# Mutations in a minibinder against a DPANN plasmid stabilization protein

The target was a plasmid stabilization protein from the DPANN group of archaea. Its binding site comprised the edge and face of a β-sheet, with adjoining helices and loops.

Target sequence: MFFGKEVRILLKDKAKESYLELKKRKDGEAKSILNSIERIKTILKDNPQYGDPIPKRLIPKEFIKQGIQNLYRVELSNYWRMIYTIEGNKIEIFLFVLNIVDHKEYNKLFGYN

Starting minibinder, 77 residues: EIEKILKTKSPKEILDYAIEIMSENPDDKKLLKEAKEILKKAKKLYPKDYGSPFRMLISSLKSGKNGTIEILDNSKQ

Structure prediction before any mutation:
Amino acid sequence: MFFGKEVRILLKDKAKESYLELKKRKDGEAKSILNSIERIKTILKDNPQYGDPIPKRLIPKEFIKQGIQNLYRVELSNYWRMIYTIEGNKIEIFLFVLNIVDHKEYNKLFGYN
Amino acid sequence: EIEKILKTKSPKEILDYAIEIMSENPDDKKLLKEAKEILKKAKKLYPKDYGSPFRMLISSLKSGKNGTIEILDNSKQ
């Protein structure tokens, strides 16, 4: 809960796919990443602004097309990252997880070579 | 039935209903189309308070096969 508002965390599209693929894996890397996702979930339920804000001018155009106006990044284990946006009203805060990616996919998403 | 949902449910209940359909039925094109119609009409009725999350769900339903949503929640335990 954040300033008296319930924080709802939703996995959208590619983030849902990545999460479900991680859950199918039985190796230690996937287990470590999933454990870090659970830890980050607990933190974000209390402080959805915990992640690093990405400057609005650096937000990829694919997110702008969806009407996304803020973007956050938080590190997971094994150099994976969770990318999310926050939207809220007087009652609740909605945290949409947009991507759960490894380092290579993260650089590709933001155009880093 | 869409009109009944819109008349009898709050915007929060409509959002929760749509999330449930999308998470439980990712391959059911008929149900997803109905969820999209409900969301579009609800967005027009409640633009200020729930317009943004309705828009996000609608965008998932427009993106094709990958257009789904899941609740990341441990309240089940």

All structures and outcomes described here were predicted by a model, and none came from an experiment.

In the starting complex, binder residues Thr68, Glu70 and Leu72 paired through their backbones with target Asp13, Leu11 and Ile9. Binder Ile69 and, from helix 4, Pro53 and Met56 covered the sheet around target Leu10, Phe94 and Phe96. Salt bridges joined binder Asp16 to target Arg8 and binder Arg55 to target Glu87. Each design added mutations to the running best, initially this starting binder.

## Design 1: L57Y/D73N/N74Y

With L57Y/D73N/N74Y, predicted binding was much weaker. Binder Tyr57 reached target Leu10 and Phe96, and Tyr74 met target Tyr19 and Leu20, where the original residues had made little contact. However, the binder shifted and its Thr68 lost hydrogen bonds to the target's Asp13 backbone and Lys16. The added rings may have been accommodated at the expense of strand pairing.

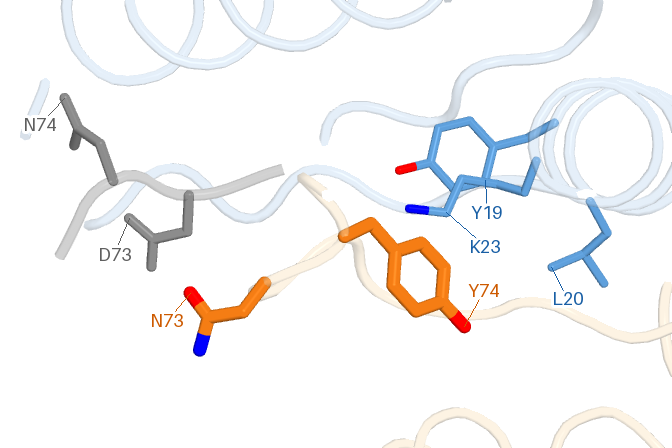
N74Y and D73N near target Tyr19, Leu20 and Lys23, with the old binder laid onto the new pose (old side chains gray, new ones orange, target residues blue). The close-ups each come from a single predicted structure, whose polar contacts are dashed; some don't hold up in repeat predictions, and the text doesn't count them.

## Design 2: R55L/E70I/L72M

R55L/E70I/L72M was predicted to impair binding. Leucine at binder position 55 gave up arginine's salt bridge to target Glu87 and hydrogen bond to target Gln66, a plausible cost. Binder Ile70 and Met72 preserved the backbone pairing, but the former traded packing against target Leu11 for Leu20, and the latter lost target Tyr19.

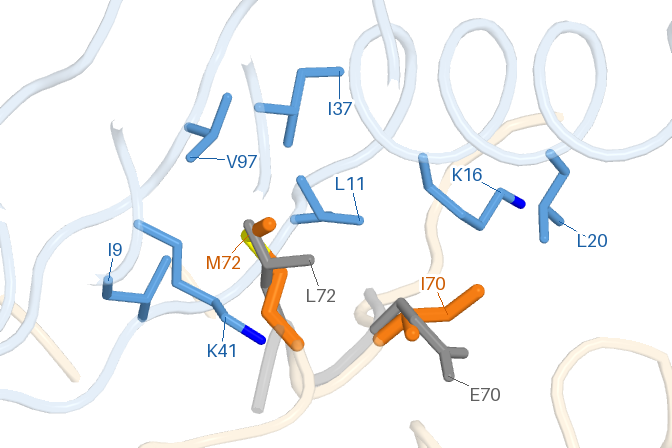
L72M and E70I among target Ile9, Leu11, Lys16, Leu20 and Ile37.

## Design 3: D16T/R55Y/I69P

The modelled interface deteriorated sharply with D16T/R55Y/I69P, and the binder could not be placed reliably. Its salt-bridging Asp16 and Arg55 were both gone. Proline, which lacks a backbone NH, may also have distorted the strand where Ile69 had rested on target Leu10, Lys12 and Phe96.

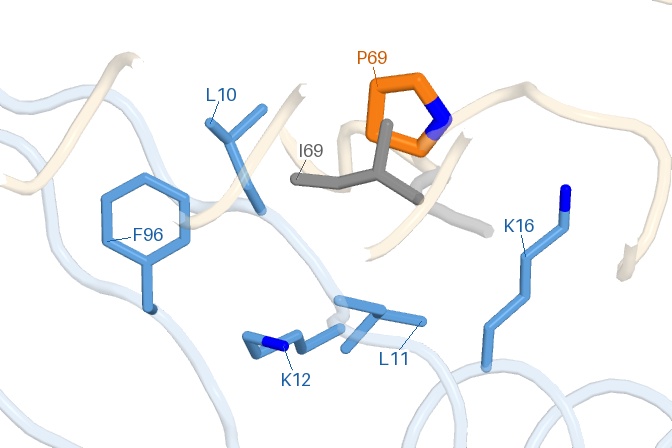
I69P beside target Leu10, Leu11, Lys12 and Phe96.

## Design 4: I19K/M56R/E70A

I19K/M56R/E70A was computed to be highly unfavorable. No dependable complex emerged, leaving the new contacts unknown. Binder Ile19 had lain against target Leu10, and Met56 against target Lys12, Ile68, Glu87 and Phe96, so positive charges probably suited these partly nonpolar surfaces poorly.

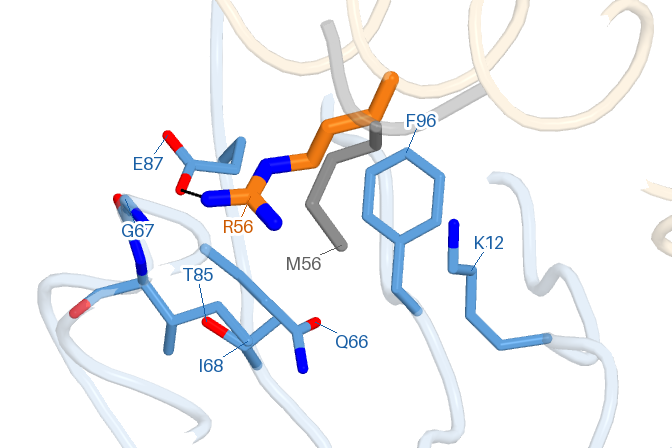
M56R with target Lys12, Ile68, Glu87 and Phe96.

## Design 5: D16E/M56E/D73P

Predicted binding was far weaker after D16E/M56E/D73P, and the binder's position became uncertain. Burying a carboxylate near target Phe96 could have been costly at binder position 56, although the longer acid at 16 or the proline following Leu72 may also have contributed.

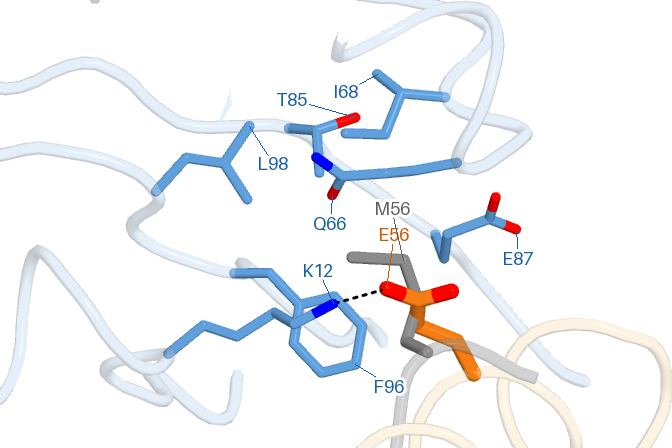
M56E with target Lys12, Ile68, Glu87 and Phe96.

## Design 6: Y50R/M56F/E70L

Y50R/M56F/E70L was computed to be unfavorable. Binder Phe56 retained methionine's partners, and Leu70 added contact with target Tyr19. The visible loss was at binder position 50, where arginine reproduced neither tyrosine's hydrogen bond to target Glu92 nor its contact with target Phe94.

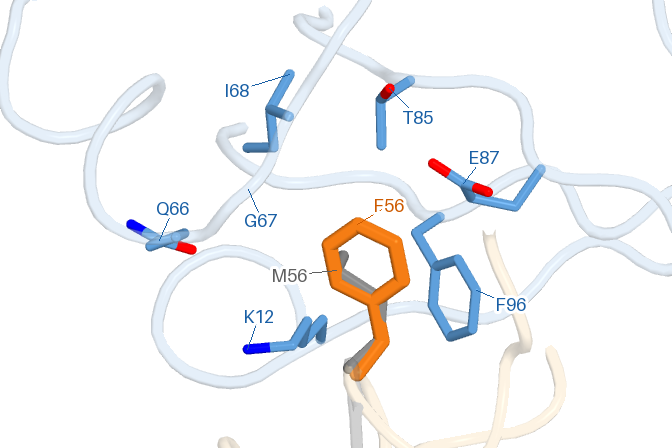
M56F near target Lys12, Ile68, Glu87 and Phe96.

## Design 7: D27Q/M56Q/E70Q

With D27Q/M56Q/E70Q, the modelled interface deteriorated. Binder Gln56 hydrogen-bonded to target Gln66 and Glu87 while binder Arg55 lost its bonds to both, suggesting competition for the same partners. On the binder strand, Gln70 stopped packing against target Leu11. Position 27 stayed out of contact.

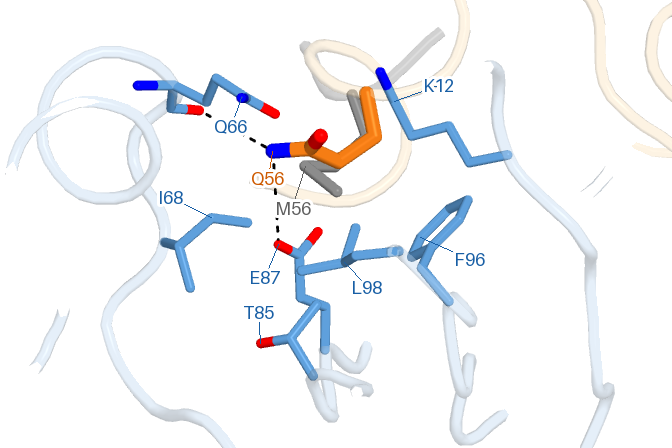
M56Q near target Lys12, Gln66, Glu87 and Phe96.

## Design 8: M22W/I71W/L72F

M22W/I71W/L72F was predicted to impair binding severely, and gave no trustworthy arrangement of the two proteins. Binder Met22 had only grazed target Lys16, whereas Ile71 had covered target Leu10 and Leu72 had nestled among target Ile9, Leu11, Tyr19, Ile37 and Lys41. Together, the aromatic replacements may have crowded the sheet edge.

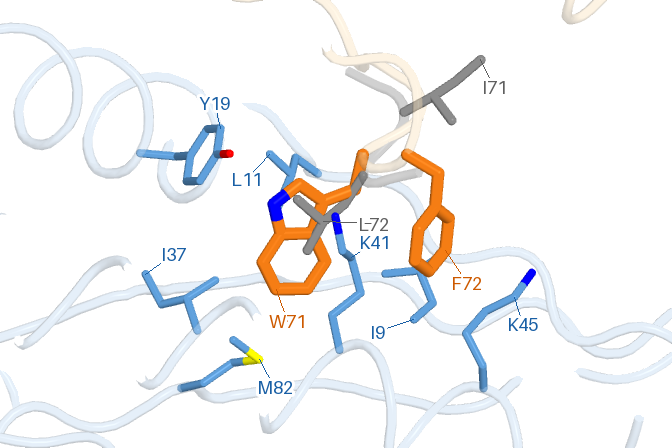
I71W and L72F with target Ile9, Leu11, Tyr19, Ile37 and Lys41.

## Design 9: Y50I/I71T/L72F

Y50I/I71T/L72F gave weaker predicted binding. Binder Phe72 kept all of leucine's partners, so a ring could fit there. Likelier causes were binder Ile50, which lost tyrosine's contacts with target Glu92 and Phe94, and the smaller, polar Thr71, which only brushed target Ile9 and Leu10. The starting binder remained the running best.

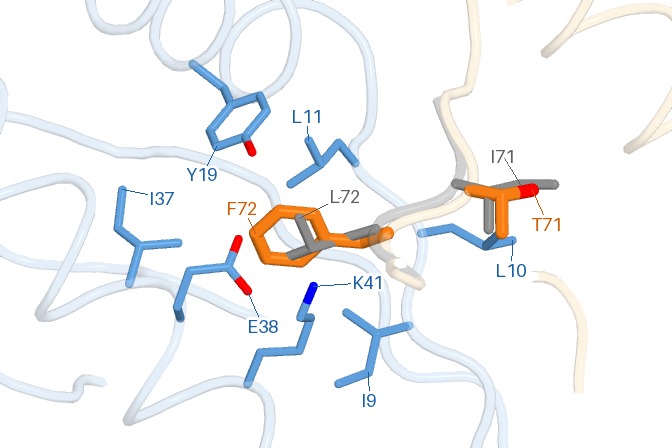
L72F and I71T with target Ile9, Leu10, Leu11, Tyr19 and Ile37.

## Design 10: P53I/I71P/K76S

P53I/I71P/K76S was predicted to improve binding, and all three mutations entered the running best. Binder Ile53 and Pro71 still touched target Phe94 and Leu10, respectively, and position 76 had no lasting contact. Several interactions disappeared, including binder Arg55's salt bridge, so the contacts did not explain the gain. Isoleucine may have suited helix 4 better, while proline may have held the strand's end in its bound shape.

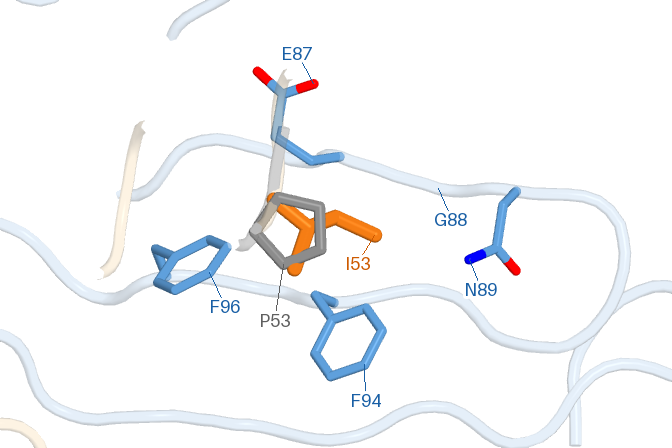
P53I beside target Glu87, Gly88, Phe94 and Phe96.

## Design 11: M56Y/T68R/I69Y

M56Y/T68R/I69Y made predicted binding much weaker than that of design 10. Both tyrosines found new partners, and binder Arg68 formed a salt bridge with target Asp13. Yet the binder moved, and its Ser59 and Ser60 lost hydrogen bonds to target Lys12 and Asp13, respectively. The rings may have been too bulky to share the surface over target Phe96.

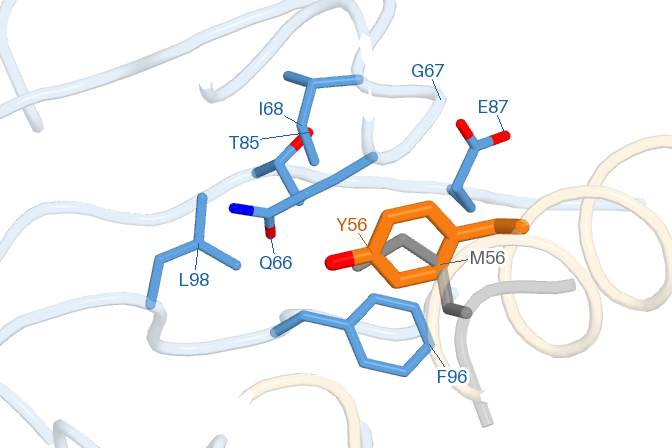
M56Y among target Gln66, Gly67, Ile68 and Phe96.

## Design 12: L57K/P71A/S76F

L57K/P71A/S76F was computed to be strongly unfavorable, with no reliable binding geometry. Lysine put a charge where binder Leu57 had skimmed target Phe96, and alanine removed the rigid ring lying on target Leu10. Either change, or the added phenylalanine in the tail, could have been responsible.

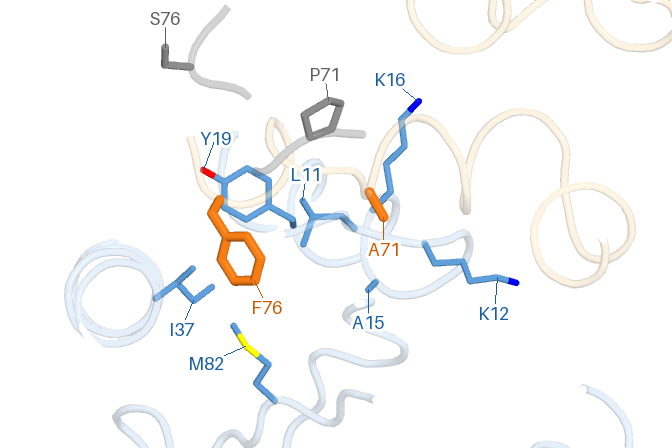
S76F and P71A, laid onto the earlier design's pose, with target Leu11, Lys16, Tyr19 and Ile37.

## Design 13: M56L/E70M/S75L

With M56L/E70M/S75L, the modelled interface improved over design 10, making this the running best. Binder Met70 kept its backbone bond and extended its packing from target Leu11 and Lys16 to Tyr19 and Leu20, a patch suited to a long nonpolar chain. Binder Leu56 retained target Lys12 and Phe96, and its neighbor Leu57 now also settled against that ring. These gains may have outweighed the loss of binder Ser75's hydrogen bond to target Tyr19.

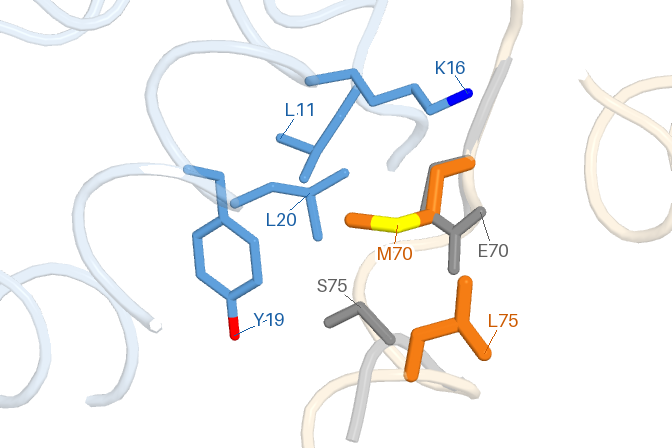
E70M and S75L beside target Leu11, Lys16, Tyr19 and Leu20.

## Design 14: L15W/D16Q/L56W

L15W/D16Q/L56W was predicted to impair binding greatly relative to design 13. Both tryptophans touched more of the target than the leucines had. However, binder Gln16 lost the salt bridge to target Arg8, and binder Arg55 and Leu57 let go of target Gly67 and Phe96. The broader coverage apparently did not repay those losses.

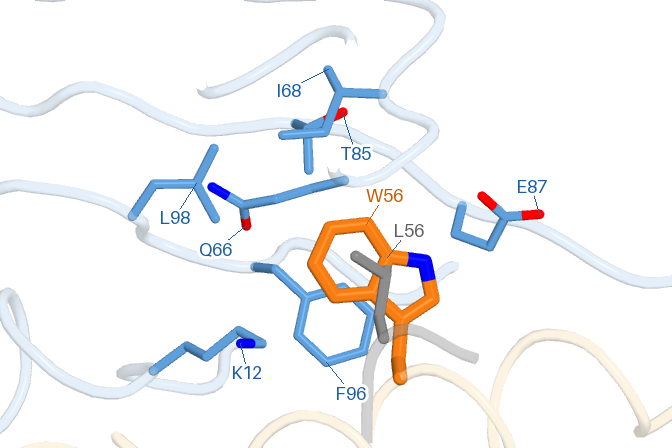
L56W among target Lys12, Ile68, Thr85, Glu87, Phe96 and Leu98.

## Design 15: Y50R/L72E/S76N

Predicted binding was far weaker with Y50R/L72E/S76N. Binder Glu72 left target Leu11, Tyr19 and Lys41 and took over binder Asp73's salt bridge to target Lys45, probably sacrificing hydrophobic burial for little return. Binder Asn76 gained a hydrogen bond to target Lys41. Binder Arg50 leaned on target Asn89, whose hydrogen bond with binder Asp49 disappeared.

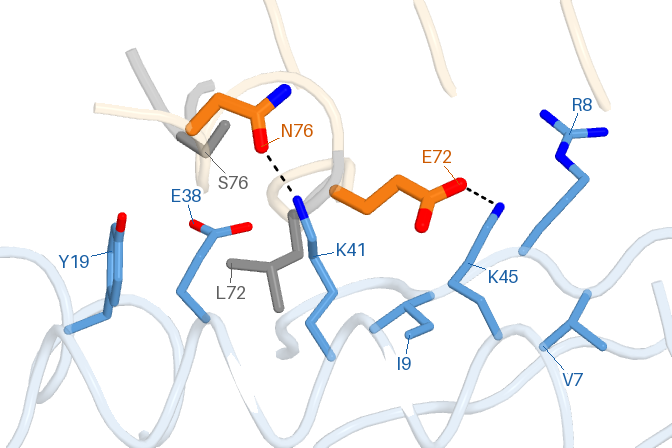
L72E and S76N near target Ile9, Tyr19, Lys41 and Lys45.

## Design 16: D49F/L56F/T68S

The modelled interface deteriorated markedly with D49F/L56F/T68S. Binder Ser68 preserved threonine's hydrogen bonds, but Phe49 exchanged a backbone bond to target Asn89 for contact with target Lys90. Binder Phe56 spread onto target Ile68 and Glu87, possibly displacing its helix neighbors: Ser52 stopped packing against target Glu87, and Arg55 lost its bond to target Gly67.

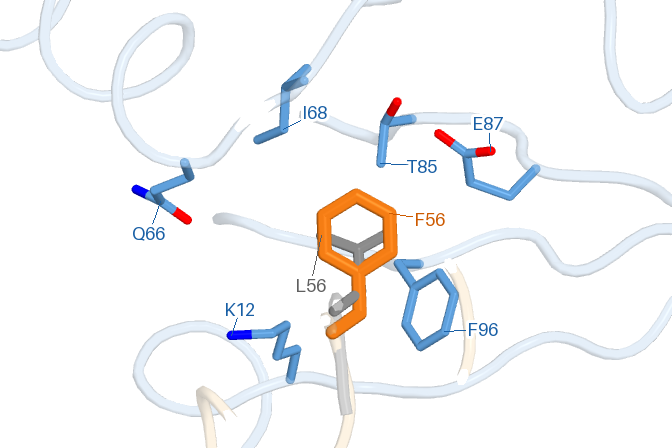
L56F near target Lys12, Ile68, Glu87 and Phe96.

## The overall best design

Design 13 was the overall best, with much stronger predicted binding than the start. It carried P53I/M56L/E70M/I71P/S75L/K76S. Because the mutations arrived in groups, none could be credited individually.

Final sequence: EIEKILKTKSPKEILDYAIEIMSENPDDKKLLKEAKEILKKAKKLYPKDYGSIFRLLISSLKSGKNGTIMPLDNLSQ

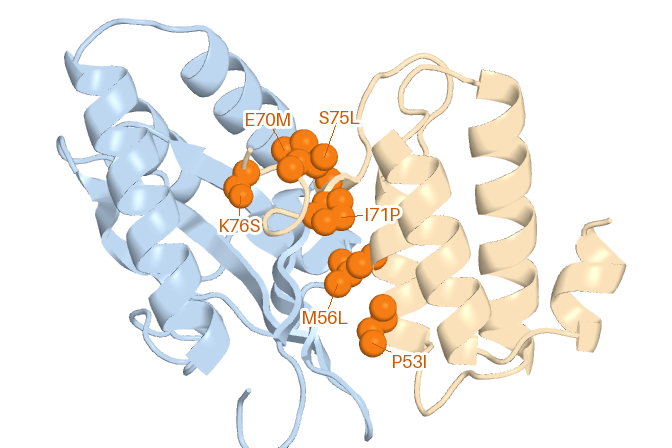
The whole final complex, with the target pale blue, the binder pale orange and side chains that differ from the start as orange spheres.

## What the target wants from a binder

The predictions favored a binder that paired with the target's sheet edge while covering its hydrophobic face. Binder positions 68, 70 and 72 supplied the backbone hydrogen bonds. The preferred side chains were isoleucine at 69 and proline at 71 over target Leu10, methionine at 70 reaching target Tyr19 and Leu20, and leucine at 72 against target Ile9 and Leu11.

On the sheet face, the predictions favored aliphatic residues at binder positions 15, 19, 53, 56 and 57 over target Leu10, Phe94 and Phe96. Polar binder groups lined the rim: Asp16 opposite target Arg8, Asp73 opposite target Lys45, and hydrogen bonds from Ser52, Arg55, Ser59, Ser60 and the Asp49 backbone.

Changes to avoid, although seen only in combinations, were charged, polar or aromatic residues at binder position 56, charges at 19, 57 or 72, and proline or tyrosine at 69. Larger side chains often added contacts, but the predictions favored a close nonpolar fit that left the strand pairing and most rim hydrogen bonds intact.